# Reading a nanobody interface on a cupin domain

The target was a cupin domain-containing protein from Streptosporangiaceae, possibly one domain of a longer chain: EVVTFRHPGGGSARLLVGTDAPAILELWDWRLGPGEHHDGDAHPAGTREMLTVLEGQLTLSVYGRSHVVGPGEAVVFSADRPHRYANEHDEPLRFVMVVTEPPAPPDVLAENPHMTDE

The starting binder was a 116-residue nanobody: EVKLVESGGGLVQPGGSLRLSCAASGSDEGYLSMGWYRQTPGKQRDLVADISITGRTSYGDSVKGRFTISRDNTKNTVYLQMNSLKPEDTAVYYCYGRLFMRAYYWGQGTQVTVSS

Predicted structure:
């Protein structure tokens, strides 16, 4: 079943399909209008994202740099750090994205936000 | 501010049952998934159960057939029904929530102890 996430400034992301936990593999369909963007938080360690642009131009900001990805082009990046998808152009942007998280990354879960003995 | 509040842990005899609850608040967005991990001293956290936004469930191998996860989307609450409990199920149980484009959020943890 398709689930759609919408943002106040426009733009949308549709979760087309995904696998069950703990090994997350998801396929997303993103749309951003001119001037729109979406910031992503750092995801669990080892998370990777792979995308291909179908329409428009994507500005991907990650690793402290920006990368422009055009139609028919594809990139993969480590999404376990802050990142941003933006449409800095005048045409609609559409891209398809795969997200993968490794099963049970224990060091991320072992950080002590829920340990009260220290 | 996203907050998860757990309840329902405690002491139970082998073969008994417990029901854990985790209520999530502080976000207008739906949770891509919610679920439970557990941790015993000296071991890494293990997946117990996960339920996706579309209702698909998955379970750790050691709890399949005994535990059932369910979700009330109208209350952003996830439940874990634990039946046929064994001493090996003794652990701290942590609720988590996975929001769109955001980090995972975790509950405080609730102790489940299965002993005679």
């Amino acid at each position: 079943e398709v689930v759609t996430f919408r943002h106040p400034g426009g733009g949308s992301a549709r979760l087309l399909v995904g696998t069950d936990a703990p090994a997350i593999l998801e396929l997303w369909d993103w749309r951003l209008g001119p001037g729109e963007h979406h910031d992503g938080d750092a995801h669990p360690a080892g998370t990777r994202e792979m995308l291909t642009v179908l329409e428009g131009q994507l500005t991907l900001s990650v690793y402290g740099r920006s990368h422009v990805v055009g139609p028919g082009e594809a990139v993969v990046f480590s999404a376990d750090r802050p990142h941003r998808y933006a449409n800095e152009h005048d045409e609609p942007l559409r891209f398809v994205m795969v997200v993968t998280e490794p099963p049970a990354p224990p060091d991320v879960l072992a950080e002590n936000p829920h340990m009260t003995d220290e | 501010e996203v907050k998860l509040v757990e309840s329902g842990g405690g002491l139970v005899q082998p073969g008994g049952s417990l029901r854990l609850s985790c209520a999530a608040s502080g976000s207008d967005e739906g949770y891509l998934s919610m679920g439970w991990y557990r941790q015993t001293p000296g071991k890494q956290r293990d997946l117990v159960a996960d339920i996706s936004i579309t209702g698909r469930t998955s379970y750790g191998d050691s709890v399949k057939g005994r535990f059932t996860i369910s979700r009330d989307n109208t209350k952003n609450t996830v439940y874990l029904q634990m039946n046929s409990l064994k001493p090996e199920d003794t652990a701290v149980y942590y609720c988590y929530g996975r929001l769109f484009m955001r980090a995972y959020y975790w509950g405080q943890g609730t102790q489940v102890t299965v002993s005679s």

The site combined a strand surface, including the target's F5, W28, W30, E26 and E101, with loops around its D20, D41 and L109. The nanobody met it with its three variable loops, CDR1 to CDR3, and some framework residues. Numbering runs sequentially along each chain rather than by an antibody scheme, and every replacement was made in the binder. All structures and binding effects here are model predictions, and experiments might show otherwise.

## CDR3 and the strand surface

The first design, R102L in CDR3, was predicted to diminish binding. The arginine had only grazed the target's D41 and H43, whereas leucine packed against its I24, H43 and T47. But the binder shifted: its I53 left target V3, and its M101, though reaching target V99, lost target H38 and a backbone hydrogen bond with target D41. The new packing apparently did not repay those losses.

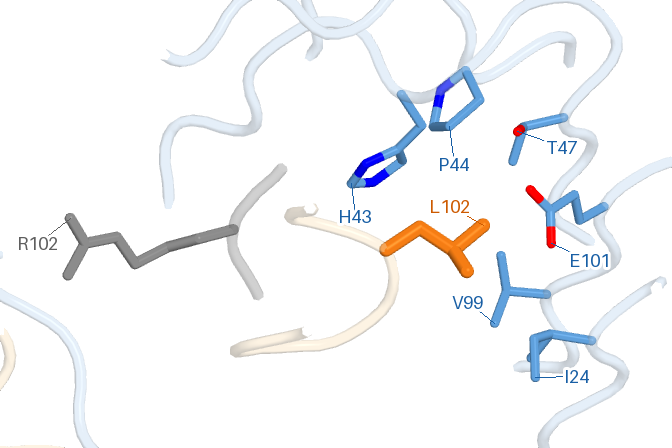
R102L near target I24, H43 and T47, with the old binder laid onto the new pose, the old side chain gray, the new one orange and target residues blue. These views use one predicted model apiece and draw its polar contacts as dashes; the discussion ignores those that don't recur across predictions.

With R98I, predicted binding diminished sharply. Binder R98 had formed salt bridges with the target's E26 and E101, and the variant could not be placed with confidence. Isoleucine is short and uncharged, so it probably left those carboxylates without a partner.

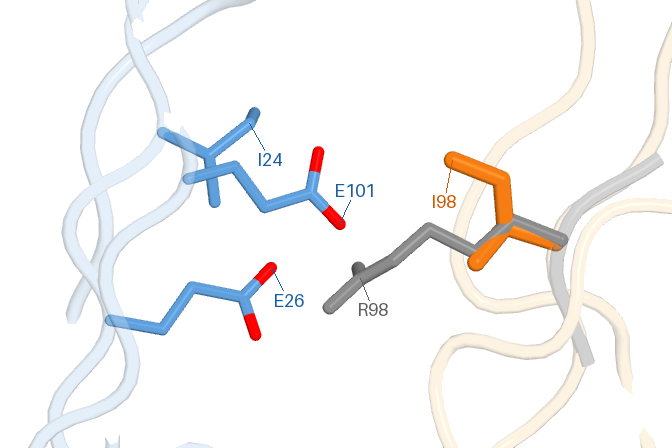
R98I with target I24, E26 and E101.

F100V was predicted to diminish binding greatly. The binder's phenylalanine had rested against target F5, H7, A13, W28, W30 and H38, a largely aromatic patch. No reliable pose emerged with valine, which is hydrophobic too but presumably lacked the reach and flat face to cover this surface.

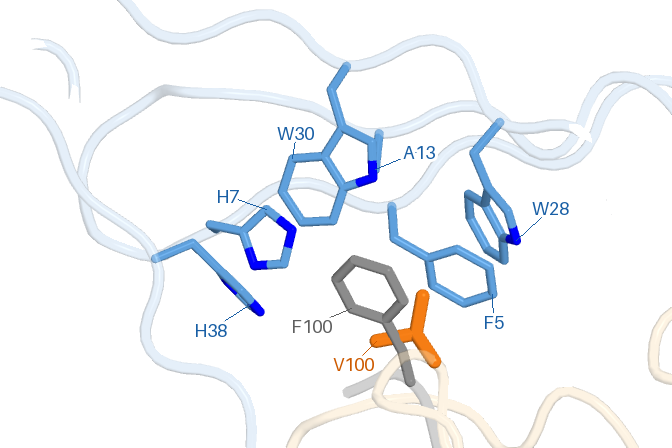
F100V with target F5, H7, A13, W28, W30 and H38.

## The D20 loop and the central patches

Together, R56P, T57N and Y96W were predicted to diminish binding severely. Binder R56 had made a salt bridge with target D20, while binder T57 and Y96 had only brushed target D20 and A21, respectively. The variant's placement was uncertain. Proline removes the charge and constrains the backbone, making it a plausible but unproven cause.

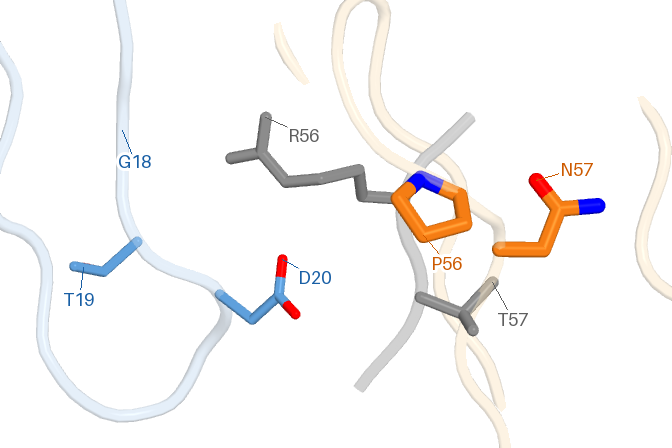
R56P and T57N beside target G18, T19 and D20.

The design with L32M, I53T and F100M showed a steep drop in predicted binding and had no dependable pose. Binder L32, in CDR1, had packed on target F5 and W28, and binder I53, in CDR2, on target V3. Flexible methionines and a smaller, polar threonine may have fitted this hydrophobic surface less snugly, especially without the ring at binder position 100.

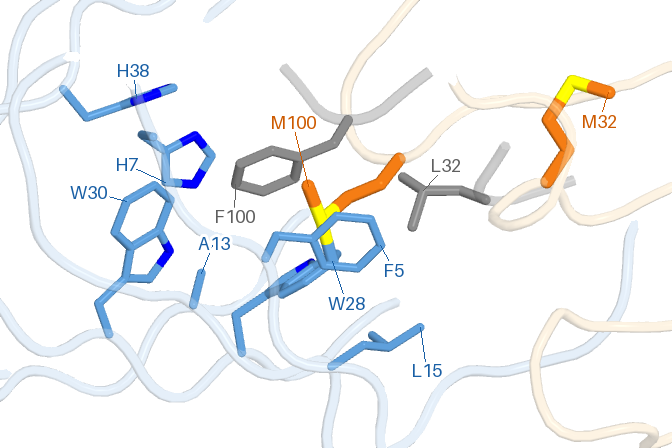
F100M and L32M with target F5, H7, W28, W30 and H38.

Combining T57I, R98S and Y104T was predicted to diminish binding markedly. The model found no convincing placement. Binder Y104 had packed on target P44 and E101 and hydrogen-bonded to the latter, so shortening both it and R98 likely deprived that glutamate of its partners.

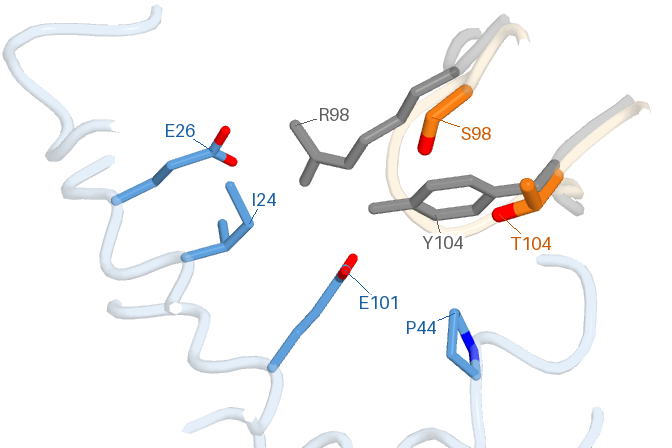
Y104T and R98S near target E26, P44 and E101, with the variant laid onto the earlier design's pose.

## CDR2 and the edge of the aromatic patch

For D50I, R56K and M101H, the prediction was greatly diminished binding. Binder D50 had lain against target A21. Binder M101 had packed on target W30, H38 and Y85, its backbone bonded to target D41. Although lysine preserved the charge at position 56, no trustworthy pose remained, and the loss could not be traced to one replacement.

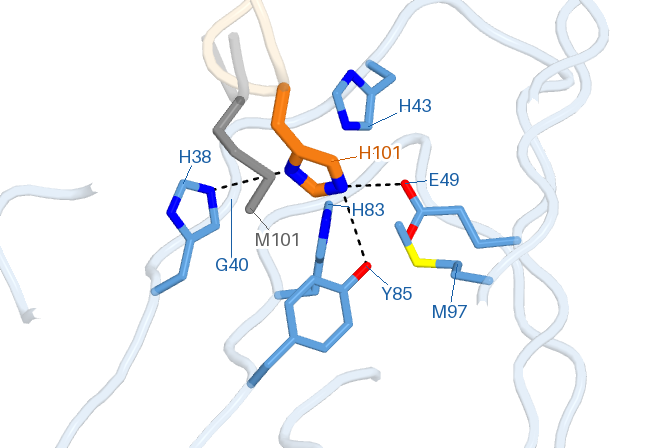
M101H among target H38, G40, H43, H83 and Y85.

S52N, G55D and M101Q were jointly predicted to boost binding. Neither CDR2 position touched the target steadily before or after. Glutamine kept methionine's contacts and added packing on target G40 and a hydrogen bond to target H83, while binder R45 reached target D107. A similarly long side chain with a polar tip may suit this histidine-lined spot, though its contribution was not isolated. This became the best design so far, and all three replacements were carried forward.

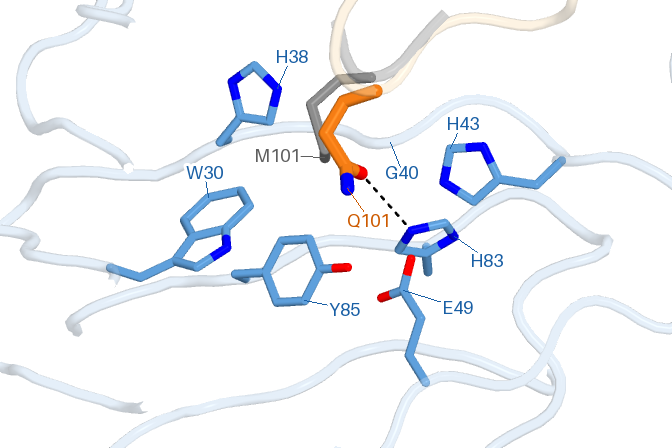
M101Q with target W30, H38, G40, H83 and Y85.

On that background, R56N, F100W and Y105W were predicted to diminish binding heavily. The binder lost any well-defined placement. Asparagine could not supply the salt bridge to target D20, and tryptophan may have crowded the aromatic patch that F100 had fitted. The other tryptophan replaced a tyrosine that had packed on and hydrogen-bonded to target H114.

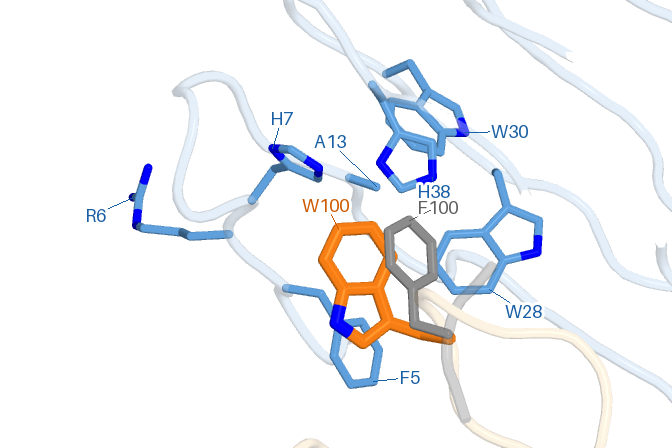
F100W with target F5, H7, A13, W28, W30 and H38.

## The D41 loop and the first strand

A large fall in predicted binding followed L32F, T54V and A103F. Binder L32 had packed on target F5 and W28, T54 had skimmed target V3, and the backbone of A103 had hydrogen-bonded to target D41. New rings at positions 32 and 103 may have been too bulky, but without a reliable pose this remained conjecture.

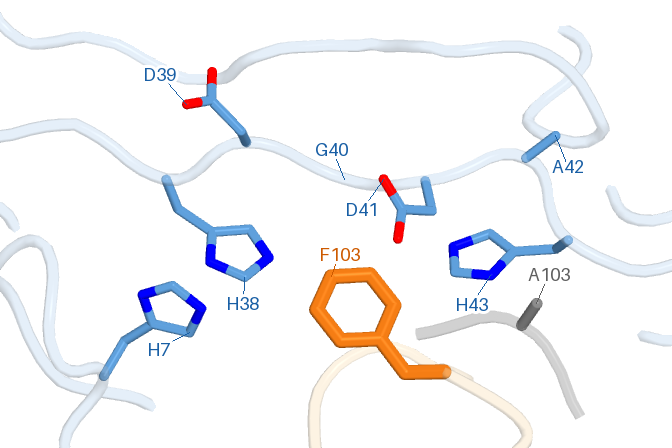
A103F beside target H38, D39, G40, D41, A42 and H43.

S58A, R98T and R102W were predicted to diminish binding drastically, leaving the pose unresolved. Binder S58 had packed on target D20, and binder R102 on target D41. As with isoleucine and serine, threonine at position 98 could not pair with the target's glutamates, which might alone explain the result.

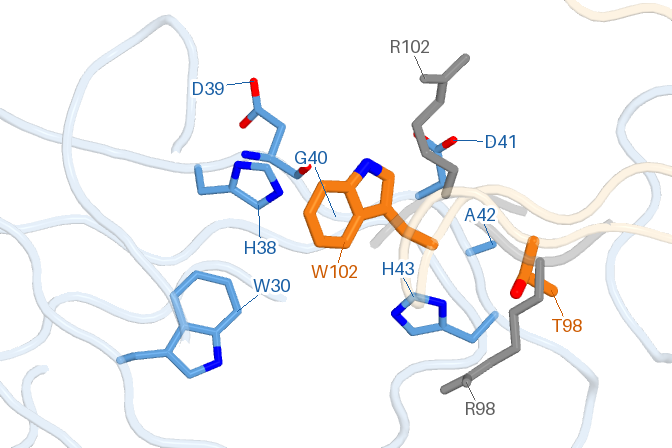
R102W and R98T near target W30, H38, D41 and H43, with the variant laid onto the earlier design's pose.

T54W on its own was predicted to boost binding. Where threonine had hardly reached target V3, tryptophan spread over target E1, L15, V17 and G18 and hydrogen-bonded to the backbone of that E1. Nearby, binder N52 gained a hydrogen bond to target D20, and binder R56 packed on D20 and bonded to the backbone of target G18. The large ring seems to have covered unused hydrophobic surface and settled its neighbors. T54W was kept in the best design so far.

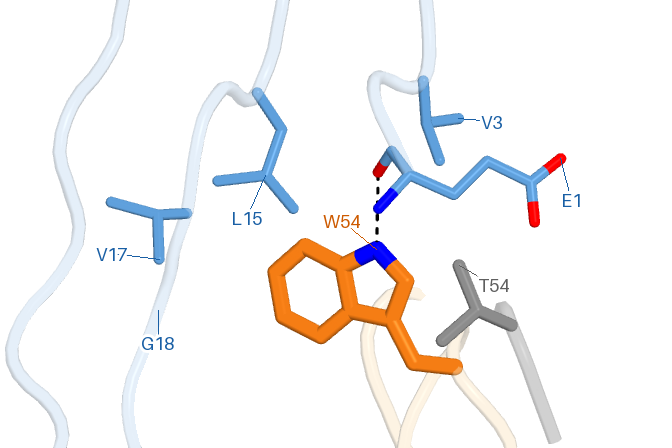
T54W with target E1, V3, L15, V17 and G18.

## The flanks of CDR3, and CDR1

The design carrying I53Q, Y104T and Y105G was predicted to diminish binding substantially. Glutamine still packed on target V3, and binder R98 gained contact with target I24. However, T104 lost the packing and hydrogen bond with target E101 and scarcely reached target P44, while G105 no longer held target H114. Removing the two tyrosines was the likeliest cause.

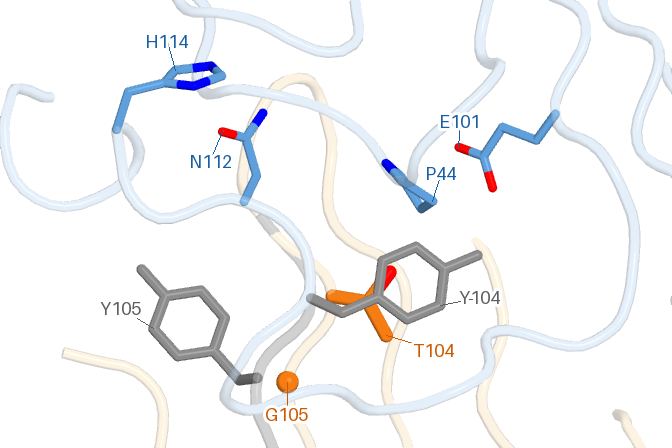
Y104T and Y105G with target P44, E101, N112 and H114.

E29S, L99I and A103G left predicted binding essentially unchanged. Binder positions 29 and 99 had no steady target contact either way. Glycine gave up the backbone hydrogen bond to target D41 and only grazed target H43, and binder Q101 lost its bond to target H83. Those bonds were apparently dispensable or compensated for. The replacements were not kept.

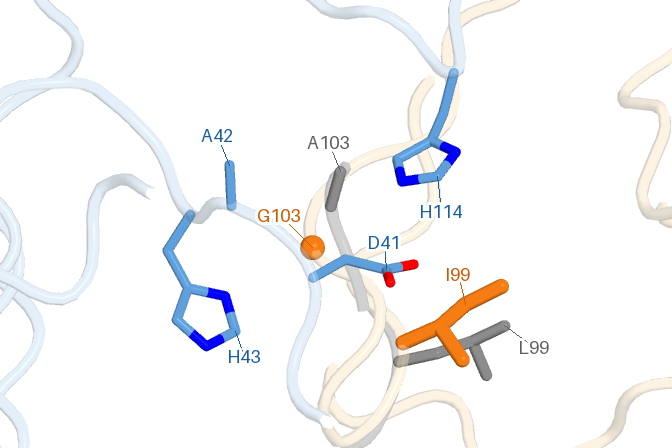
A103G and L99I with target D41, A42, H43 and H114.

Y31I, combined with L99I and A103G, was predicted to boost binding. Neither isoleucine contacted the target steadily, and glycine again traded the bond to target D41 for glancing contact. Elsewhere, binder E29 gained a hydrogen bond to target H38, I53 reached target F5, and W54 reached target V3. Binder F100 lost target H38, and Q101 lost its bond to target H83.

Comparison with the previous design pointed to Y31I, to keeping E29, or to both. Any effect of I31 was presumably indirect, perhaps through the shape of CDR1. All three replacements entered the best design so far.

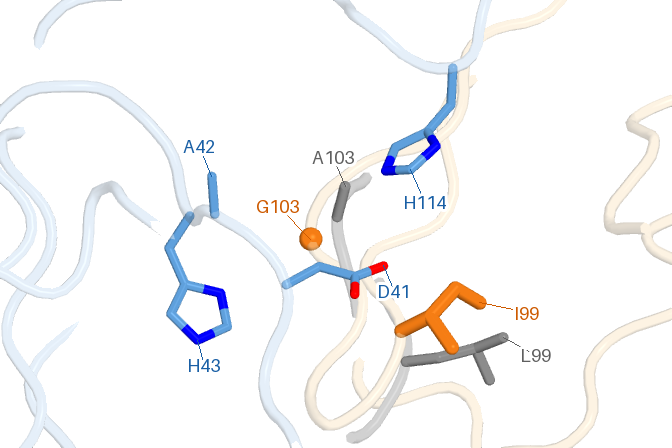
A103G and L99I near target D41, A42, H43 and H114.

## The arginines and their neighbors

Introducing R56S, R98H and Y105L was predicted to diminish binding steeply. No credible pose was found. Serine could not reproduce the arginine's contacts with target G18 and D20, and leucine removed the ring against target H114. Histidine, shorter than arginine and mostly neutral, was probably a poor partner for target E26 and E101.

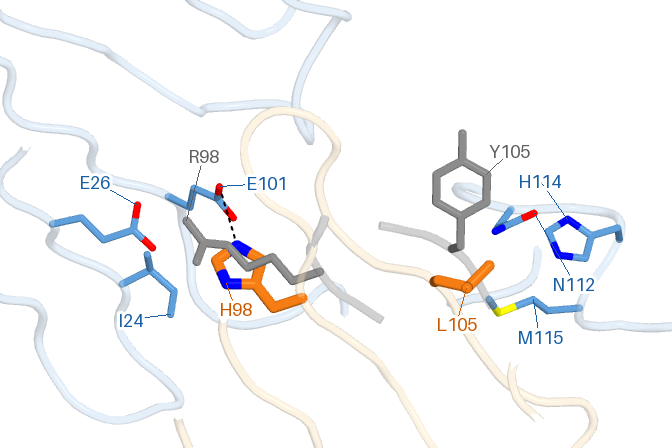
R98H and Y105L with target E26, E101, N112 and H114.

With N52S, W54T and R102K, predicted binding was greatly diminished. Serine lost the hydrogen bond to target D20, and threonine only skimmed target E1 and V3. Binder R102 had hydrogen-bonded to the backbone of target D39 and, through its own backbone, to target H114, whereas lysine made only faint contacts. Binder E29 also lost target H38. The result agreed with the earlier gain from T54W, though the other replacements may have contributed.

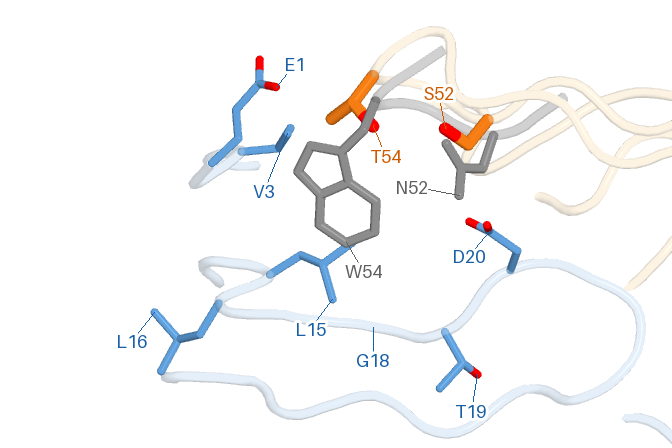
W54T and N52S with target E1, V3, L15, G18 and D20.

## The whole interface

The best design overall carried Y31I, S52N, T54W, G55D, L99I, M101Q and A103G. It had a confidently modelled interface and was predicted to bind far better than the starting nanobody.

Its sequence was: EVKLVESGGGLVQPGGSLRLSCAASGSDEGILSMGWYRQTPGKQRDLVADINIWDRTSYGDSVKGRFTISRDNTKNTVYLQMNSLKPEDTAVYYCYGRIFQRGYYWGQGTQVTVSS

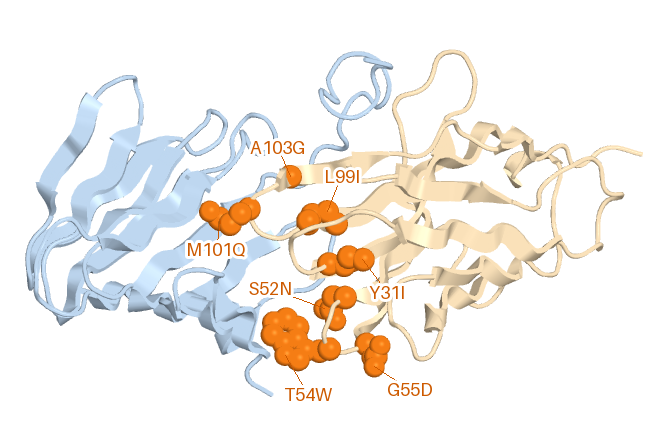
The final complex, with the target pale blue, the binder pale orange and side chains that differ from the start as orange spheres.

For this target, the predictions favor a long, positive side chain at binder position 98, facing target E26 and E101, and phenylalanine at 100, against the patch around target F5, W28 and W30. They also favor a large aromatic residue at 54, covering target V3, L15 and V17. Single replacements support each of these choices.

With less certainty, they favor asparagine at binder position 52 and arginine at 56 beside target D20, aliphatic residues at 32 and 53 near target F5, and glutamine at 101 against target W30 and H38. The same holds for binder E29 facing target H38, and for tyrosines at 104 and 105 against target E101 and H114.

The predictions argue against removing the charge at binder position 98, shrinking the aromatic residues, or trading R102 for hydrophobic packing that shifts the pose. Added bulk was favored at position 54, where neighboring surface lay unused, but designs that enlarged 32, 100 or 103 with a new ring system all fared poorly.